Interviewer: The target is a DUF1579 domain-containing protein from Alphaproteobacteria, with this sequence: MRLLKKLCFATTALVLFAPPASSQEPETAPVPRAVTALKGCWKGSGEVMGKAVTIALTAGPIAHDALFVVDAASVASADPTDRYAAHLIFGGADKDPARITGFWADSFGGAYTATGSGQVRADGFEMVYPYPDNDFVNRWHITPGQLTWQIVARDAKGVEQPFASYTLRTAACG

The starting minibinder is: MDSDKPFTEKELFELKLAFSMFKNGLKKLFRIRGFDPNNPEDREELIEIIEDFISDVEEVLRRREQ

Designer: All structures and binding effects here are computed predictions, not experimental measurements.

Interviewer: Suppose the binder has tyrosine in place of Met21. Does it become a poorer binder?

Designer: Yes, a poorer one, by prediction. Met21 rests against the target's Lys6 and Asp133. A rigid ring may fit there less easily than a flexible chain, but the variant has no reliable placement to confirm that. The starting design remains the baseline.

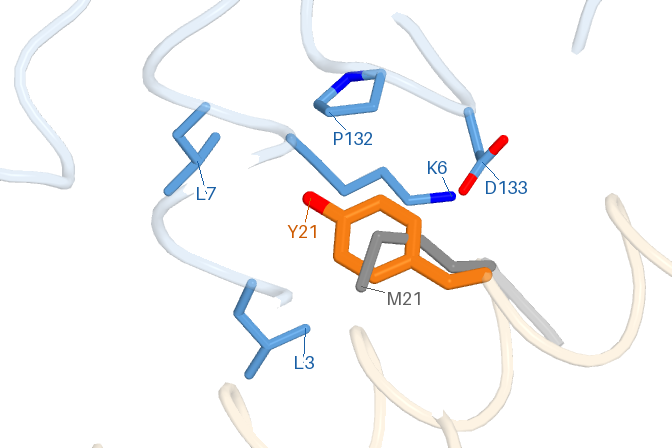
Tyrosine (orange) in place of Met21 (gray), overlaid on the earlier pose, with target residues including Lys6 and Asp133 in blue. Each close-up shows one of several predicted models, with close polar atoms joined by dashes; the text follows the consensus of the predictions, so the two can differ.

Interviewer: Can you tell me whether tyrosine in place of Phe7 improves or worsens binding?

Designer: Neither; the prediction looks neutral. This loop residue hydrogen-bonds to target Lys51 through its backbone, which tyrosine does too. Phe7 stays.

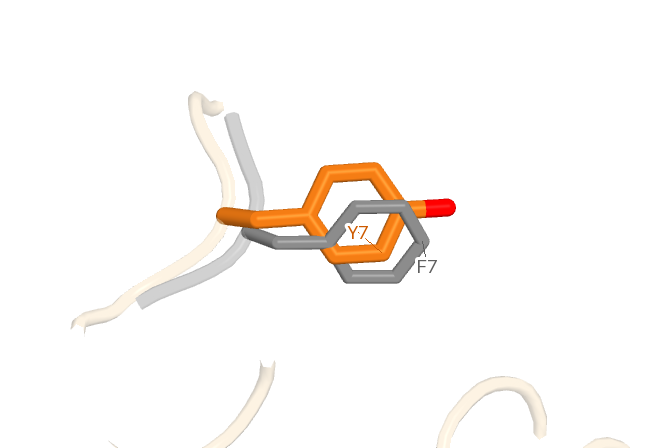
Tyrosine in place of Phe7, with no target residue near enough to draw.

Interviewer: Could threonine in place of Phe7, with asparagine in place of Lys16, give a tighter hold?

Designer: No, the predicted hold stays similar. Thr7 keeps the backbone bond, while Asn16 only grazes target Met49, which Lys16 leans against. That lysine contact seems to be worth little. Neither substitution is kept.

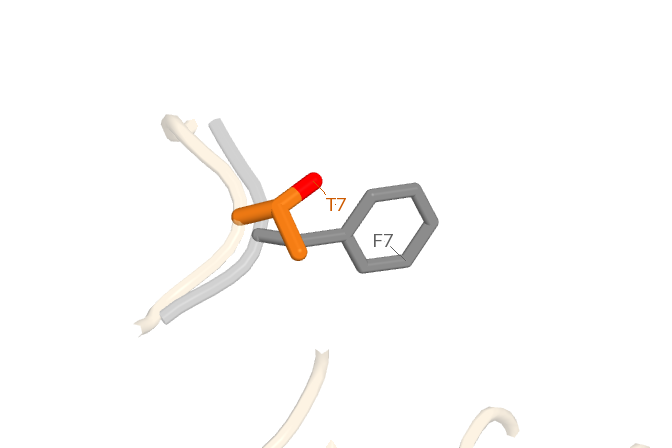
Threonine in place of Phe7, with no target residue within drawing range.

Interviewer: Suppose there is tryptophan in place of Lys16. Is the binder poorer?

Designer: No, it is predicted to be better. From the binder's first helix, lysine reaches only target Met49, whereas tryptophan also meets Ala153 and Phe163. Binder Leu17 settles against target Tyr131 as well. A broad ring probably covers this nonpolar patch better than a charged chain. Trp16 enters the baseline.

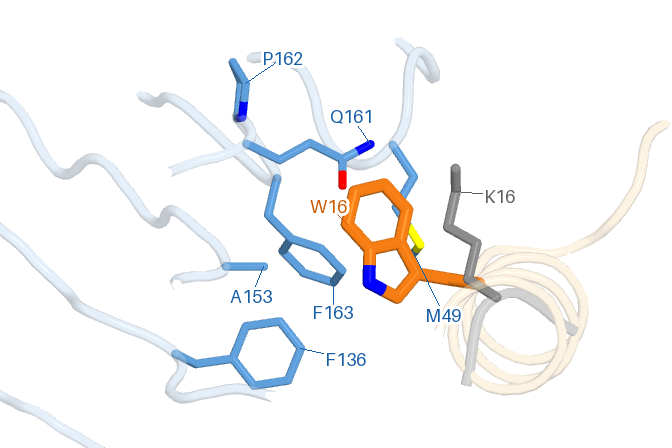
Tryptophan in place of Lys16, near target Met49, Ala153 and Phe163.

Interviewer: Take alanine in place of Glu9, phenylalanine in place of Glu14 and glutamate in place of Lys23. Does that improve or worsen binding?

Designer: It greatly worsens predicted binding. Glu9 lies against the target's Val48, Tyr84 and Phe108, while the other two hardly reach the target. Shortening residue 9 could leave a gap, but the variant's position is too uncertain to tell, and no single substitution can be blamed. The baseline stands.

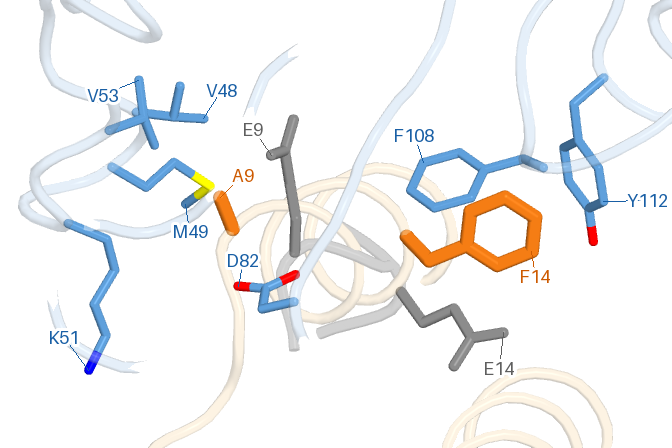
Alanine in place of Glu9 and phenylalanine in place of Glu14, with target Val48, Asp82, Phe108 and Tyr112.

Interviewer: Could tryptophan in place of Lys10 tighten the hold?

Designer: No, the computed hold is far looser. Lys10 lies along target Phe108 and hydrogen-bonds to its backbone. The variant cannot be placed with confidence, so I can only infer that a bulky ring fails to reproduce that arrangement. Lys10 stays.

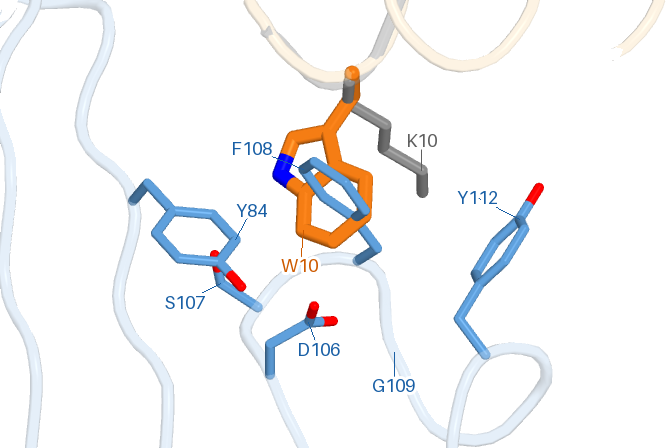
Tryptophan in place of Lys10, overlaid on the earlier pose near target Ser107, Phe108 and Gly109.

Interviewer: Suppose we have leucine in place of Glu9, and glutamate in place of both Lys27 and Arg31. A poorer binder?

Designer: No, a better one is predicted. Leu9 keeps the target's Val48 and the backbone bond to Asp82, exchanging Tyr84 and Phe108 for Lys51 and Val53. Glu31 forms a salt bridge with target Lys157, where arginine faces a like charge. Glu27 instead gives up a bridge to target Asp155 and may repel it, though binder Lys23 takes over that pairing. All three carry forward and share the credit.

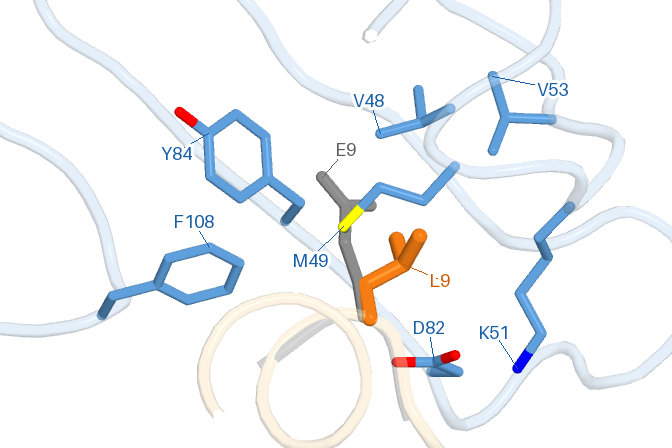
Leucine in place of Glu9, among target Val48, Lys51, Val53 and Asp82.

Interviewer: Does phenylalanine in place of Trp16, with tyrosine in place of Glu27, improve or worsen binding?

Designer: It improves modelled binding. Phe16 retains the target's Met49, Phe136, Ala153 and Phe163, so the smaller ring seems sufficient. Tyr27 removes the negative charge beside target Asp155 and lies against Ala156 and Lys157. Binder Lys23 trades its salt bridge for a hydrogen bond to target Gln161. Either substitution could drive the gain, and both join the baseline.

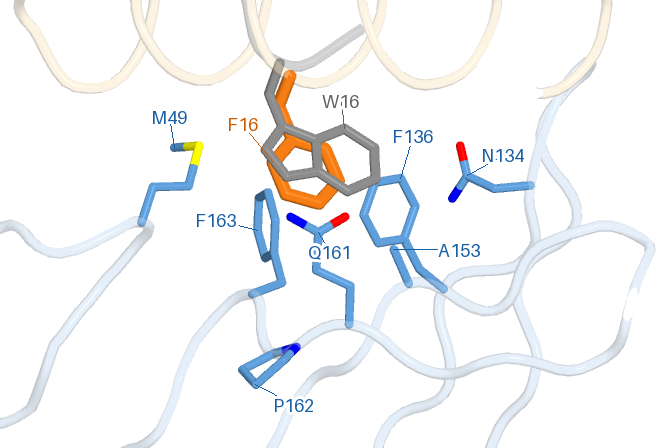
Phenylalanine in place of Trp16, beside target Met49, Phe136, Ala153 and Phe163.

Interviewer: Could histidine in place of Leu9 and asparagine in place of Tyr27 give a tighter hold?

Designer: No, a looser one is expected. His9 adds a hydrogen bond to target Asp82 but leaves Val48 and Val53, and Asn27 scarcely reaches target Lys157. Lost nonpolar contact at either site may outweigh the new bond. Neither is kept.

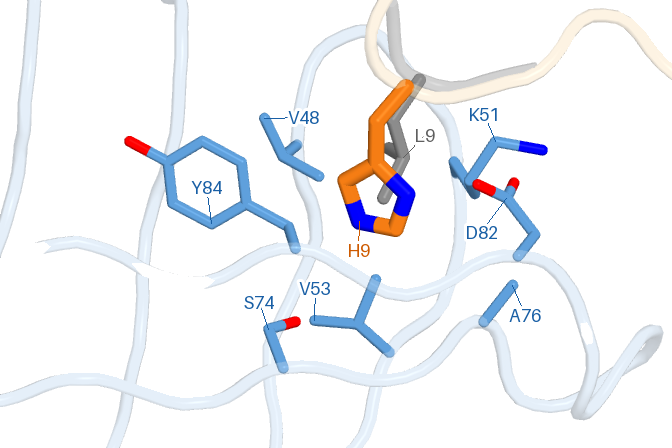
Histidine in place of Leu9, with target Lys51, Ala76, Asp82 and Tyr84.

Interviewer: Suppose tyrosine stands in place of both Leu9 and Leu12. Is binding poorer?

Designer: Yes, poorer in the prediction. Tyr9 keeps both target valines and hydrogen-bonds to Ser74, and Tyr12 touches target Met49 and Lys51 just as leucine does. However, binder Lys10 loses its bond to the target backbone. The larger rings may shift the helix, though the contacts don't settle it. Both leucines stay.

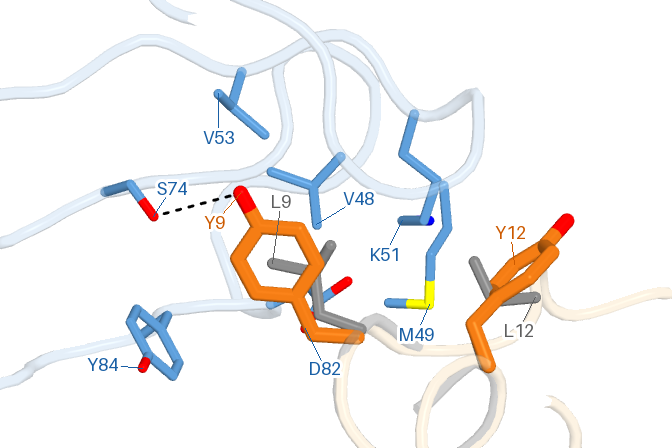
Tyrosines in place of Leu9 and Leu12, near target Val48, Met49, Lys51 and Ser74.

Interviewer: Can you tell me whether tryptophan in place of Phe7, with glutamate in place of Tyr27, helps or hurts?

Designer: It hurts predicted binding. Trp7 keeps the backbone bond, but Glu27 gives up the ring's contacts and sets an acid beside target Asp155 again. That is a plausible cost, although binder Leu9 and Leu12 also slip away from target Val53 and Lys51, respectively. The baseline is unchanged.

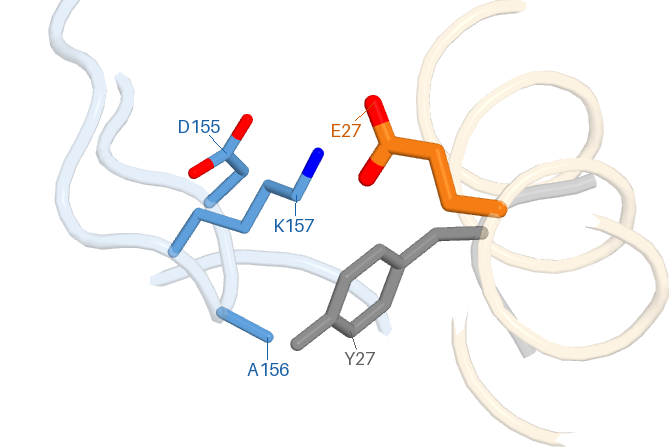
Glutamate in place of Tyr27, beside target Asp155, Ala156 and Lys157.

Interviewer: Could glutamate in place of Leu9 and lysine in place of Met21 strengthen the hold?

Designer: No, the modelled hold stays similar. Glu9 returns to the target's Val48, Tyr84 and Phe108, and Lys21 rests on target Asp133 as methionine does. Position 9 may accept either arrangement, or the two effects may cancel. This step is not carried forward.

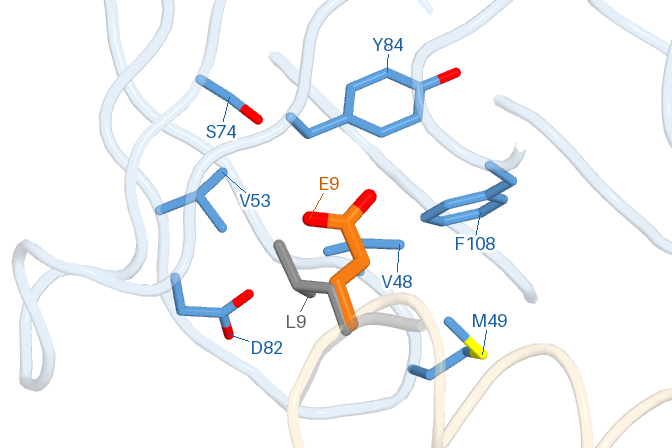
Glutamate in place of Leu9, among target Val48, Asp82, Tyr84 and Phe108.

Interviewer: Suppose there is lysine in place of Thr8 and isoleucine in place of Asn24. Is that a poorer binder?

Designer: Yes, it is computed to be poorer. Lys8 gains a salt bridge to target Asp79 and a hydrogen bond to Thr81, but isoleucine's side chain cannot keep asparagine's hydrogen bond to target Asp133. Binder Glu31 also loses its bridge, and Leu9 and Tyr27 lose some contact. The losses apparently outweigh the gains, so neither is adopted.

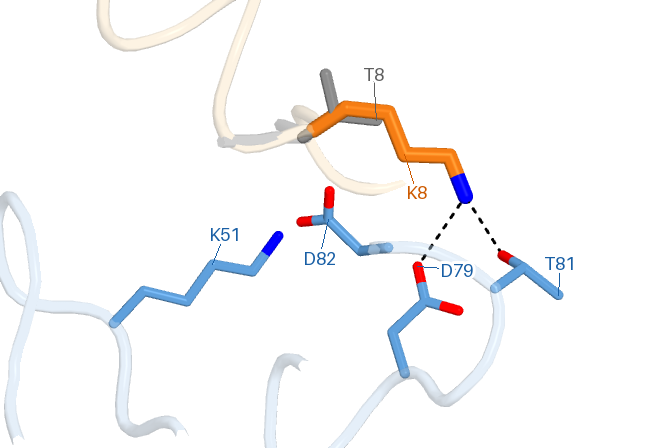
Lysine in place of Thr8, near target Asp79, Thr81 and Asp82.

Interviewer: Does lysine in place of Met21, now with histidine in place of Asn24, improve or worsen binding?

Designer: It improves it, according to the prediction. Both positions touch target Asp133 before and after, with a hydrogen bond from residue 24, so the contacts don't explain the gain. A positive charge near that acid may help, but neither substitution appears alone. Both enter the baseline.

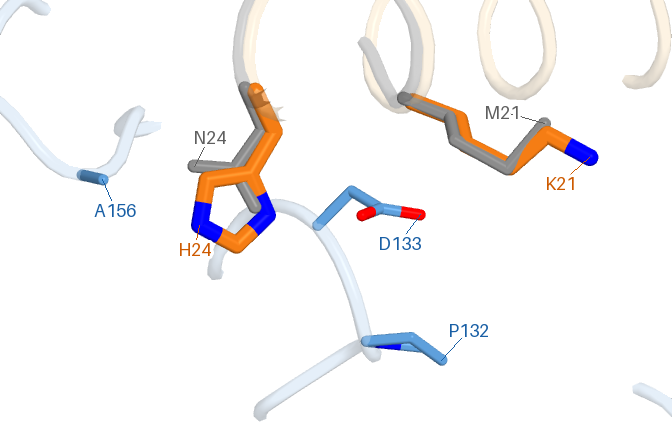
Histidine in place of Asn24 and lysine in place of Met21, with target Pro132, Asp133 and Ala156.

Interviewer: Could leucine in place of Lys10, phenylalanine in place of Leu17 and glutamate in place of Lys28 tighten the hold?

Designer: No, the predicted hold loosens. Leu10 still touches target Phe108 but lacks the amine to bond with its backbone. Phe17 meets the same aromatic residues as leucine, and position 28 has no lasting contact either way. Binder Phe13 also loses target Met49 and Tyr131, and binder His24 its hydrogen bond, suggesting a less well seated helix. None is kept.

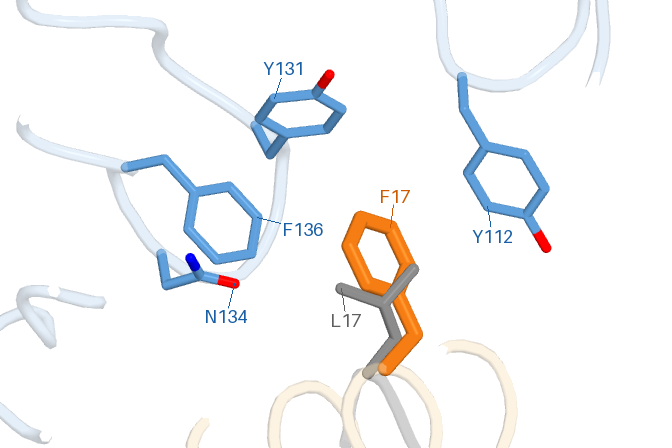
Phenylalanine in place of Leu17, beside target Tyr112, Tyr131 and Phe136.

Interviewer: Suppose we have leucine in place of Phe16 and alanine in place of Tyr27. Does binding suffer?

Designer: Yes, it is expected to. Leu16 still reaches the nonpolar patch, though perhaps less snugly than a ring, while Ala27 is too short for the target's Ala156 and Lys157. Binder Lys10 also loses its hydrogen bond. Either substitution may be responsible, and the baseline stands.

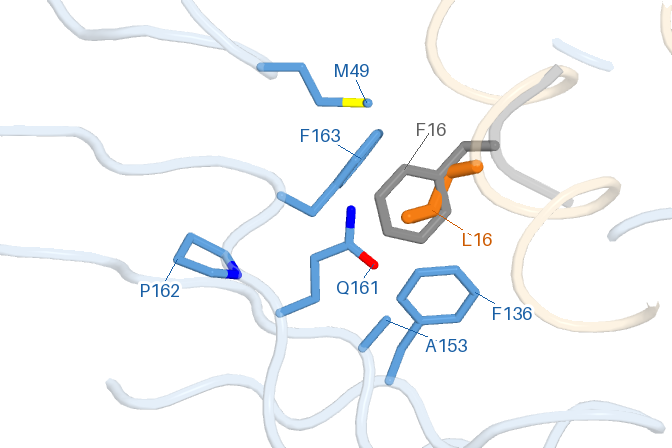
Leucine in place of Phe16, with target Met49, Phe136, Ala153 and Phe163.

Interviewer: Take asparagine in place of Phe7, threonine in place of Phe16 and arginine in place of Tyr27. Does binding improve or worsen?

Designer: Predicted binding worsens. Asn7 preserves the backbone bond, but the small Thr16 loses target Met49 and Ala153. Arg27 loses target Ala156 and touches only Lys157, itself positive. Thinner nonpolar coverage is a likely cause, alongside the loss of binder Lys10's hydrogen bond. None carries forward.

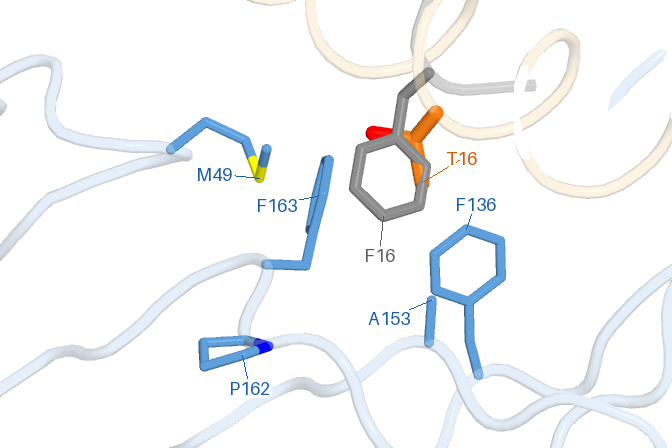
Threonine in place of Phe16, near target Met49, Phe136, Ala153 and Phe163.

Interviewer: Which design ranks best overall?

Designer: The one carrying Leu9, Phe16, Lys21, His24, Tyr27 and Glu31. It is predicted to bind far better than the start, with a confidently modelled interface: MDSDKPFTLKELFELFLAFSKFKHGLYKLFEIRGFDPNNPEDREELIEIIEDFISDVEEVLRRREQ

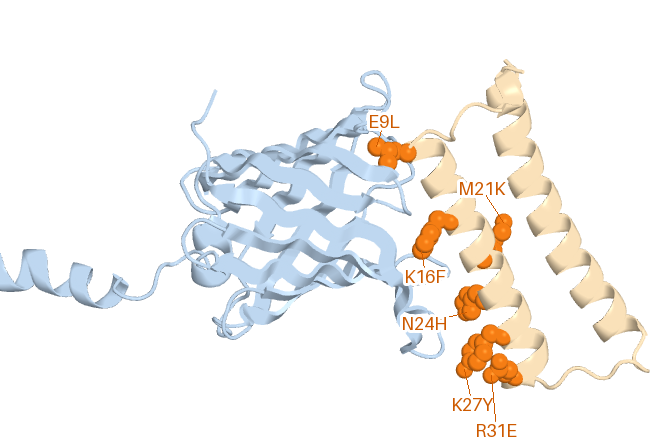
The whole final complex, target pale blue and binder pale orange, with side chains that differ from the start as orange spheres.

Interviewer: What does this target want from a binder?

Designer: The predictions favor a helix with a nonpolar center: binder Leu12, Phe13, Phe16 and Leu17 against the target's Met49 and its aromatic neighbors, including Tyr131, Phe136 and Phe163. An aromatic ring at position 16 has the clearest support. At one end, they favor leucine or glutamate at 9, beside target Val48, and lysine at 10, bonded to the backbone of target Phe108. Position 7 works through its backbone and seems tolerant.

Farther along, where the evidence comes mostly from combined substitutions, they favor lysine at 21 and a hydrogen-bonding residue at 24 around target Asp133, tyrosine at 27 against target Ala156 and Lys157, and an acid at 31 to pair with that lysine. They disfavor bulky rings at 10 and 21, and designs that drop the rings at 16 and 27 or sacrifice the hydrogen bonds at 10 and 24.